A histidine at the end of a helix, just before a loop carrying an aspartate and a proline, is the landmark of this site on a B3/B4 tRNA-binding domain-containing protein from Bacillota. Facing it is an 84-residue helical minibinder. Every structure and every verdict on binding here comes from prediction, not measurement.

Target sequence: MNCQIEPAVSAIGVKTVFGCVEGITNSGLPSTWEKERNARLARLLERYTDLAVHEDPILEGYHILHDRAGVKRRKNIPSSENLIKSLLKHRDMPFISLVVDIYNIISMDSKLCVAAHDQDKIEGNLTVRFSDGSETYVPIGQDHPVAMNPHEYCYCDDSNEVLCRLEIRQVNKTKISENVKNVLYIIEGNDATEDDYLKSVMEEIIKTTIQYCGGHGSLVTPCILPQSGKERGDF

Starting binder: PSQELRHAFKLFEIKLDFAINDNAMMLEDAEEKMEELDATPEGKGNPKARKRYEETRKGFLENEKKLDKAAADFEKAKAANGIN

Predicted structure:
């Protein structure tokens, strides 16, 4: 499985960093992680007490990407912002599994949009590209296909199935389960996120995953695909 | 009510809130896409795309009914267990 990037997505300012952790155990909730997560959530609540999204360059940076992609802001909340808002509203975050808990907490702490996928469920290569509307899309929480909008950035596998729409919604096909053995993490960045920052956050995700789930991992170097000769969404 | 029971209700509330907001956003997006298709000759000439959005909208309307019932049932369950 290779991670591939079509240059048209990078051209509008979308950045991606990939990492994997293989041979993990994702079952249970160790008391050491339970204590650590509670401490991290408490610090995040304190830190974000008076958060103004439009004044935060990283959080606003995703909305700027949506503007460039012709995506309306109100209905399309970037995943890190959505997590932070839910935490502030409820003053808690449900535990789903170790992997999900780890990347969600680091996503909120870094403000970066992070996704996690069961690597064994990805068919062929993963390609970061613009959609054309023909893709199969079954977002988490739905048991039926949902129409995929054309001309949005996303990433898909070789079966032409969306794995994540923009940086806001992952899908059932690759959803992290308690039985996951091999995890692919993806960070999506924007103009306000330096490459070194993206890499350091991915390294933190990998290190933390290994600490609590075991396994071994590394950054994944993507392949930059040749430019097609067309730029951004021709009709 | 025990601390554990209160926590379980809070976790369910968080999940339910996510589902309701998410369903509302996806429903609204599908409706807007149908309106966009209806607004131009090119869109009107693409009944296949319109049908995909219409089927998507129908699914979220059914989900909305289920979520409204779940929210009402959740409020009754909170009252029955002394949860505020």

The binder's first helix runs past that histidine, His90, and its neighbours Lys89, Asp92 and Pro94, then reaches a basic patch formed by target Lys72, Arg74 and Lys75. Its third helix lies against the target's loop residues between Gly133 and Asn149. Each trial mutates the parent sequence, meaning the best binder so far, and is judged against it.

The first trial, D17F, is predicted to impair binding. Asp17, in the binder's first helix, forms a salt bridge with target Lys89 and a hydrogen bond with His90. Phenylalanine rests against Lys89 but can make neither bond, which suggests that nonpolar contact is a poor substitute for a carboxylate here.

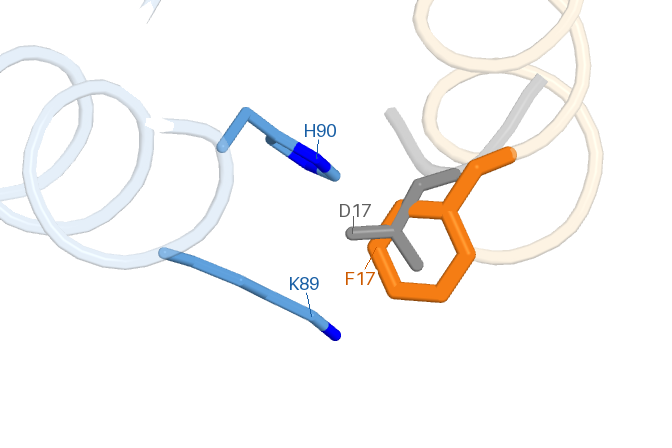
D17F beside target Lys89 and His90, with the old side chain in gray, the new one in orange and target residues in blue. The close-ups each come from a single predicted structure, whose polar contacts are dashed; the discussion ignores those that don't recur across predictions.

R52I, in the third helix, comes out behind in the prediction. Binder Arg52 donates hydrogen bonds to the target backbone at Gly133 and Glu135, whereas isoleucine only touches target Ala147. The likely cost is the loss of a long side chain whose polar tip can reach backbone carbonyls.

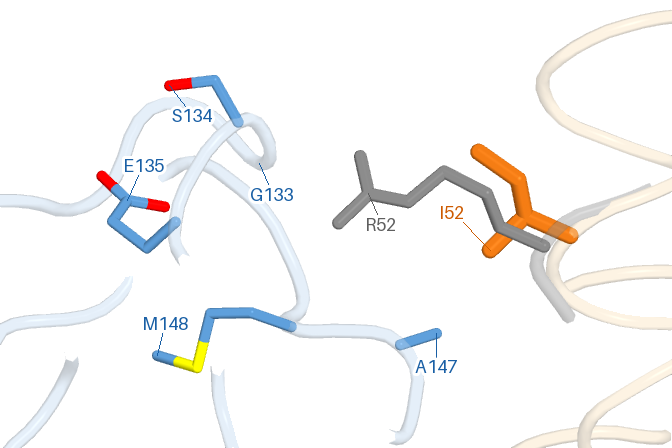
R52I with target Gly133, Glu135 and Ala147.

With I14L, the modelled interaction gets weaker. Ile14, in the binder's first helix, nestles against target His90, Asp92 and Pro94. Leucine keeps His90 and Pro94 but leaves Asp92, and nearby binder Asp17 loses its bonds to Lys89 and His90. The two side chains are the same size, so the position of the branch appears to matter.

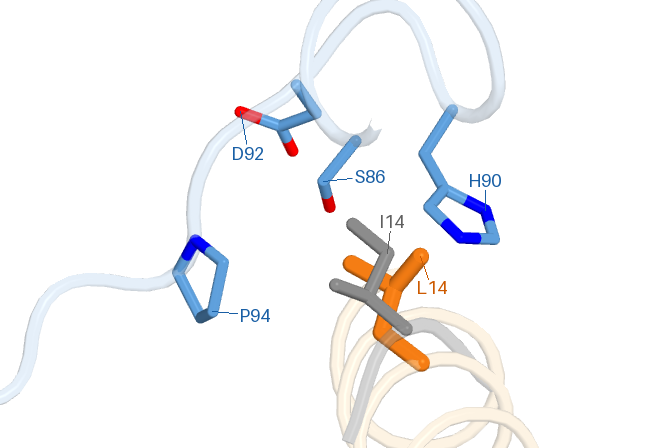
I14L among target Ser86, His90, Asp92 and Pro94.

N63S is predicted to be harmless. Asn63, in the binder's third helix, hydrogen-bonds to target Gln142, while the shorter serine only grazes Gln142 and His144. That bond seems to add little, as is common where water can replace a partner. A tie leaves the parent sequence unchanged.

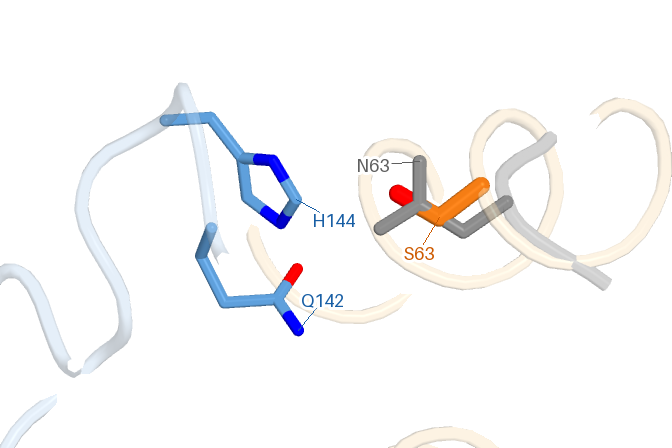
N63S near target Gln142 and His144.

E32D leaves the modelled interaction about as strong as before. Binder Glu32, late in the first helix, pairs with target Lys72 and Lys75. Aspartate gives up some close contact with Lys75 but keeps the salt bridges, probably because flexible lysines can adjust to a shorter acid.

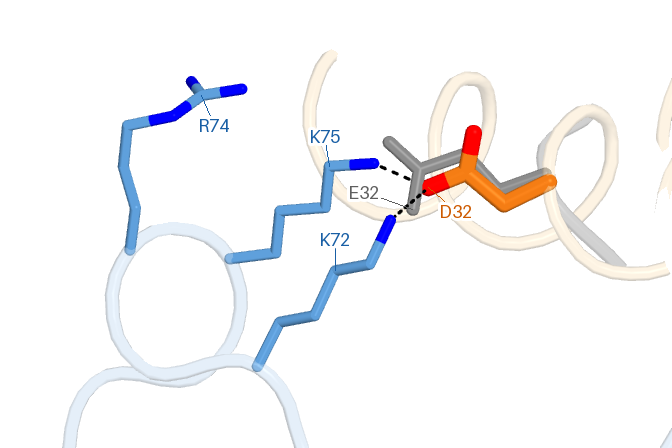
E32D facing target Lys72, Arg74 and Lys75.

One position along, K33R comes out level in the prediction. Binder Lys33 lies against target Asn149. Arginine keeps that contact and adds a hydrogen bond to Asn149 and a salt bridge to target Glu152. Polar groups must shed water to pair up, which may cancel what the new bonds offer.

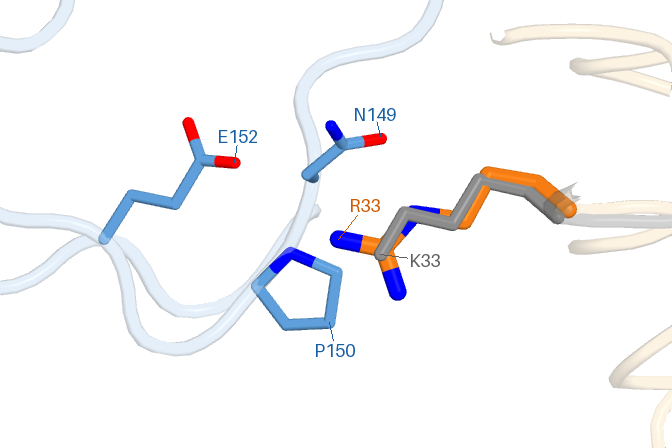
K33R with target Asn149, Pro150 and Glu152.

D17E is predicted to be harmless. Like the binder's original aspartate, glutamate forms a salt bridge with target Lys89 and a hydrogen bond with His90. Set beside the phenylalanine result, this suggests that position 17 needs its acidic group but can accommodate an extra methylene.

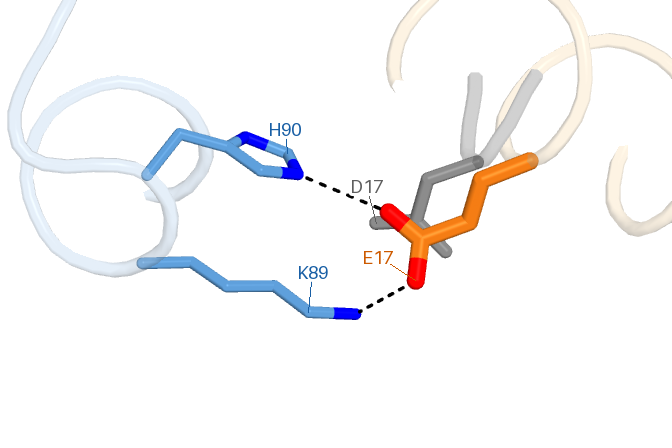
D17E next to target Lys89 and His90.

E28D makes no clear difference to predicted binding. Glu28, in the binder's first helix, forms a salt bridge with target Arg74 and leans on Lys75. Aspartate pairs with Lys75 instead. The basic patch apparently offers alternative partners, so a shorter acid can still find one.

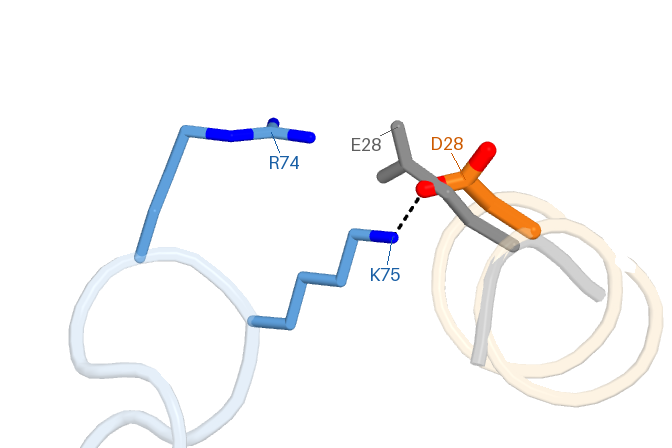
E28D alongside target Arg74 and Lys75.

With M26Y, the modelled interaction holds steady. Met26, in the binder's first helix, touches target Pro139. Tyrosine spreads across target Tyr137, Pro139 and Val146 and hydrogen-bonds to Tyr137. Farther along the helix, contacts around target His90 and Asp92 are reshuffled, and the larger footprint brings no net predicted gain.

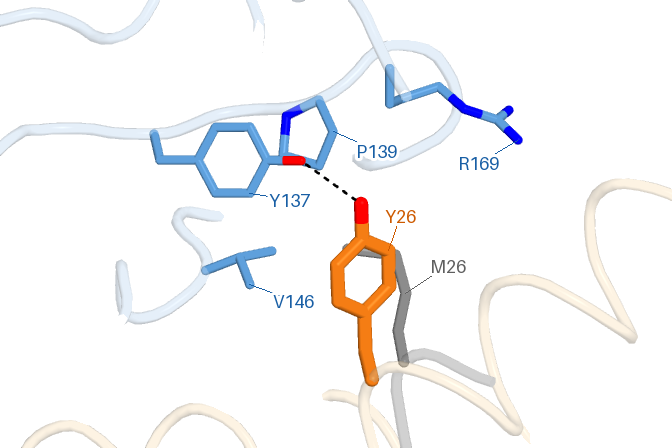
M26Y among target Tyr137, Pro139, Val146 and Arg169.

I14A is predicted to be harmful. Where the binder's isoleucine covers target His90, Asp92 and Pro94, alanine makes no lasting contact. Binder Asp17 again loses its salt bridge and hydrogen bond, although binder Asp22 gains a bond to target Gln142. Since leucine and alanine both disturb Asp17, isoleucine plausibly helps seat this whole stretch of helix.

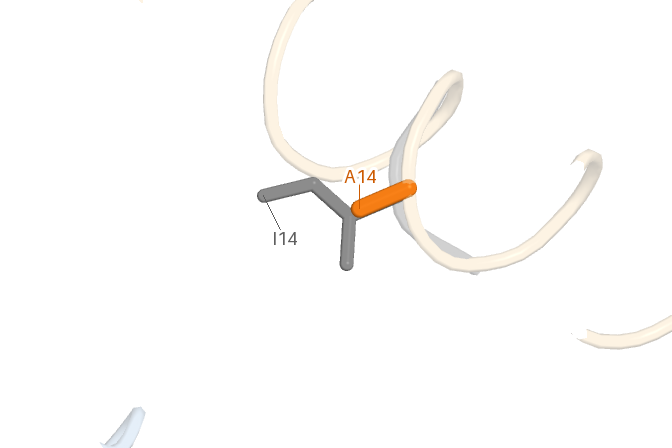
I14A, with the old binder laid onto the new pose and no target residue close enough to be drawn.

R52Y comes out far behind in the prediction. Binder Arg52 reaches the backbone of target Gly133 and Glu135, but with tyrosine the binder cannot be placed reliably, so there are no new contacts to interpret. Together with the isoleucine trial, this points to a need for arginine's reach, charge or hydrogen bonding, without separating them.

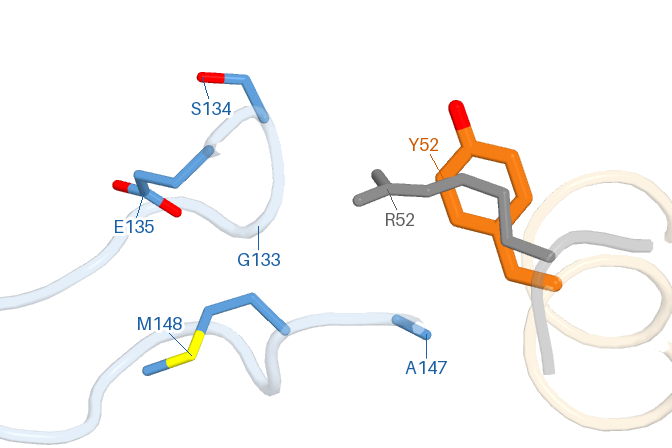
R52Y with target Gly133, Glu135, Ala147 and Met148.

T56M is predicted to impair binding severely. Thr56, in the binder's third helix, sits against target Val146 and hydrogen-bonds to the backbone of Ala147. Methionine touches Ala147 but makes no such bond, and contacts shift as far away as the start of the first helix. A longer side chain with no hydroxyl may force the binder to sit differently.

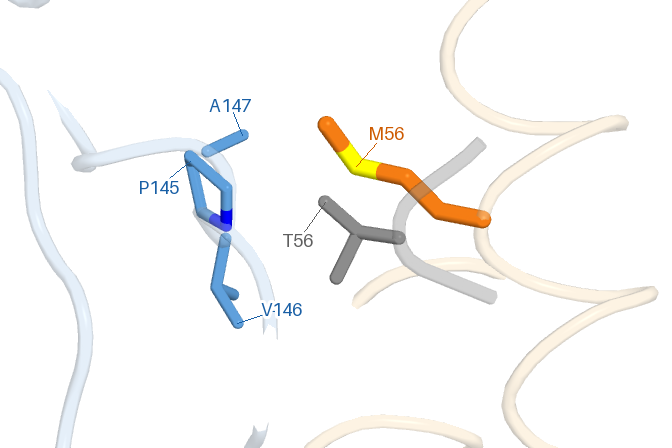
T56M beside target Pro145, Val146 and Ala147.

L11D is predicted to improve binding, and it becomes part of the parent sequence. Leu11, in the binder's first helix, rests on target Pro94. Aspartate keeps that contact but puts a negative charge near target Asp92, which would ordinarily be unfavorable. Elsewhere, binder Asn23 gains a hydrogen bond to target Gln142, and binder Met26 leaves Pro139. These contacts do not clearly explain the gain.

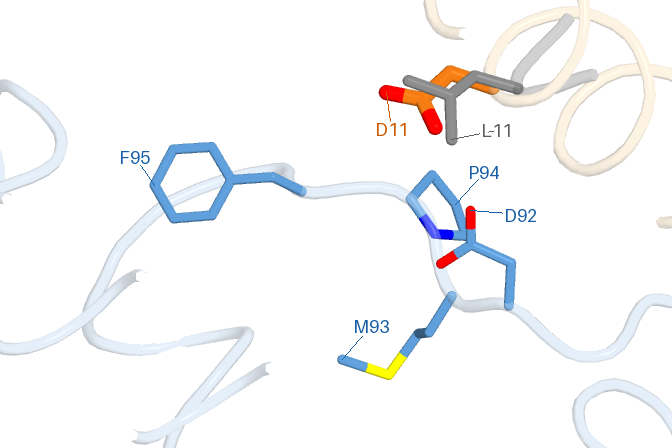
L11D against target Asp92, Met93, Pro94 and Phe95.

With E28N, made in the parent sequence that now carries Asp11, the modelled interaction gets weaker. Asparagine still touches target Lys75 but lacks glutamate's salt bridge to Arg74. Binder Asn23 and Lys66 also lose their bonds to target Gln142 and Asp143, respectively. The similarly sized aspartate is tolerated in the earlier background, so the missing charge is the likelier cause.

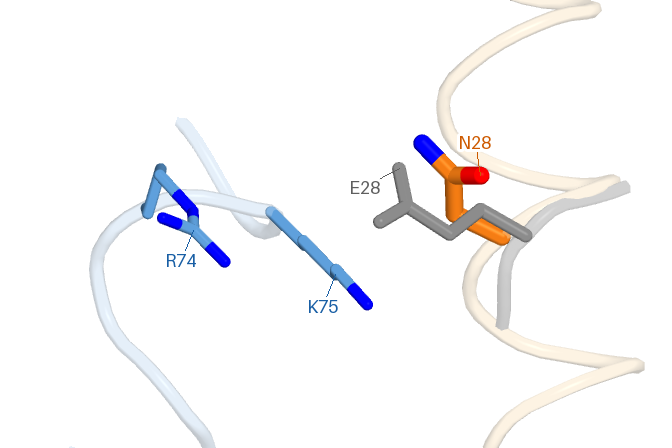
E28N facing target Arg74 and Lys75.

H7K is predicted to be helpful, and it joins L11D in the parent sequence. His7, early in the binder's first helix, has no persistent partner. Lysine forms a salt bridge with target Asp92 and a hydrogen bond to the backbone of Met93, while binder Asp11 gains a bond to the backbone of target Phe95. These gains seem to outweigh the nearness of the target's positive Arg37. The lysine may also ease repulsion between Asp11 and Asp92, though it is never tested without Asp11.

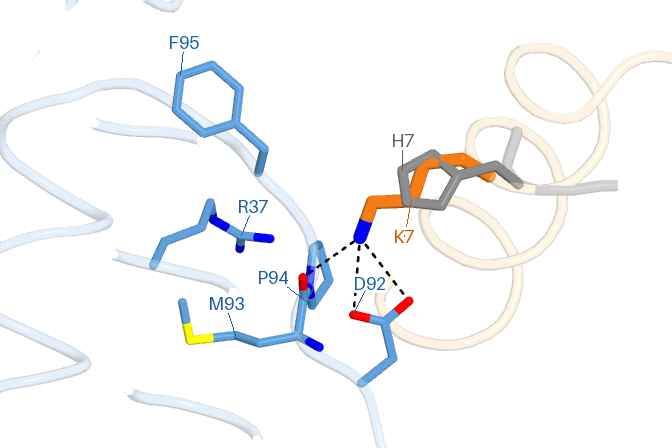
H7K with target Arg37, Asp92, Met93 and Phe95.

D22A is predicted to be harmless. Asp22, midway along the binder's first helix, forms a salt bridge with target Arg169, which alanine hardly reaches. This ion pair therefore looks dispensable, unlike the one made by binder Glu28. With nothing gained, Asp22 stays.

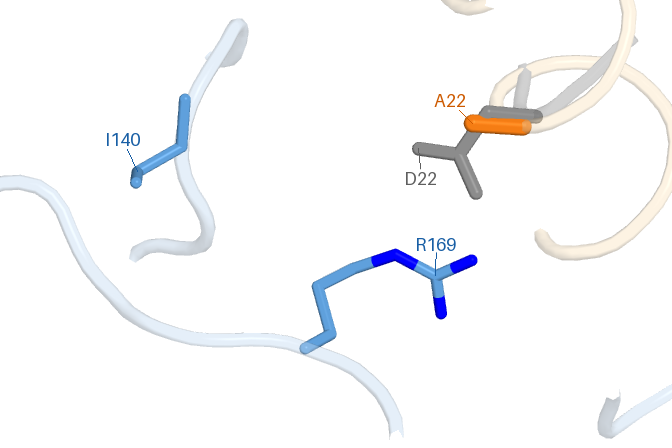
D22A near target Ile140 and Arg169.

N21H comes out even with the parent sequence in the prediction. Binder Asn21 only brushes target Lys89, and histidine finds no stable contact. This first-helix position seems too peripheral for either side chain to matter much.

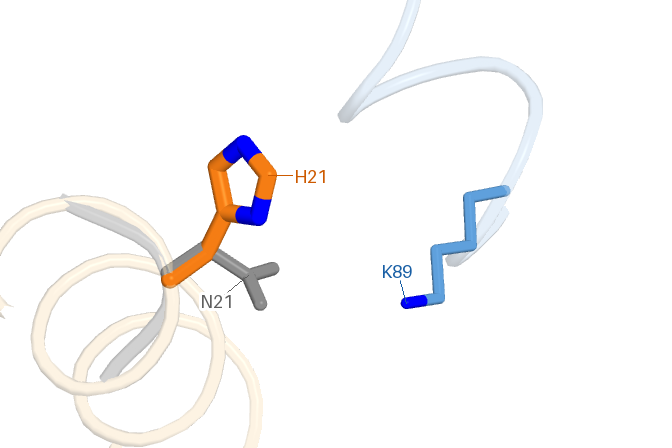
N21H beside target Lys89.

K15I leaves predicted binding essentially unchanged, and the parent sequence stands. Lys15, in the binder's first helix, lies against target Pro94, and isoleucine does the same. The lysine probably contributes through its hydrocarbon stem, a role that isoleucine can fill without the charge.

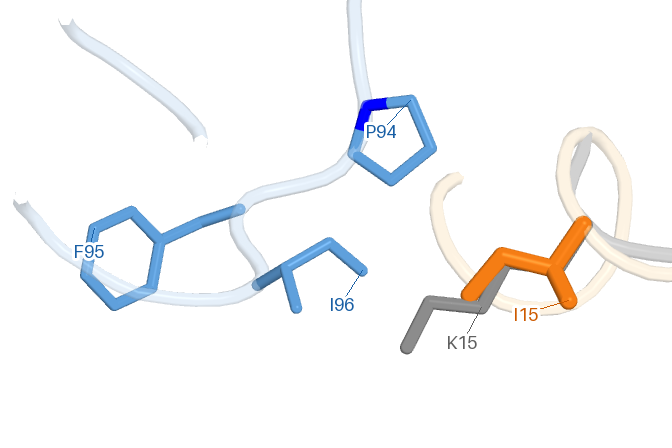
K15I next to target Pro94, Phe95 and Ile96.

The best design overall is H7K/L11D, which comes out far ahead of the starting binder in the prediction and has a confidently modelled interface.

Final binder: PSQELRKAFKDFEIKLDFAINDNAMMLEDAEEKMEELDATPEGKGNPKARKRYEETRKGFLENEKKLDKAAADFEKAKAANGIN

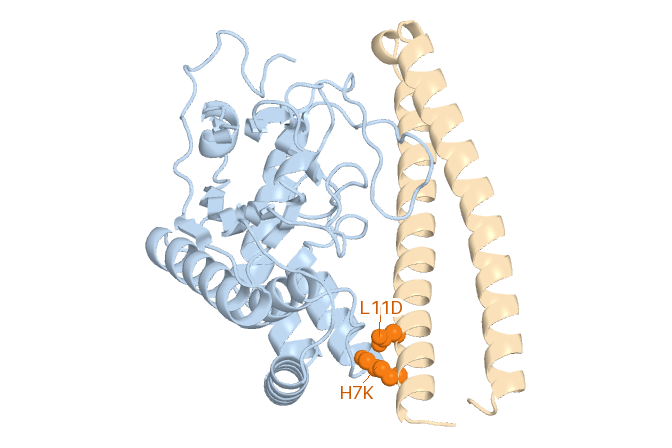
The whole final complex, with the target in pale blue, the binder in pale orange and the H7K/L11D side chains as orange spheres.

Around target His90, the predictions favor a first helix with lysine at position 7 to reach target Asp92, together with aspartate at 11 beside the backbone of target Phe95. They also favor isoleucine at 14 over target His90 and Pro94, and an acid of either length at 17 for target Lys89 and His90. The basic patch is best met by an acid at binder position 28, and either acid serves at 32. In the third helix, the predictions favor keeping Arg52 and Thr56, which both hydrogen-bond to the target backbone.

Binder positions 15, 21, 22, 26, 33 and 63 each tolerate the one substitution tried, and extra contacts at 26 or 33 bring no predicted benefit. The changes to avoid are reshaping or shrinking Ile14, removing the negative charge at 17 or 28 and, above all, trading the backbone-binding side chains at 52 and 56 for hydrophobic or aromatic ones.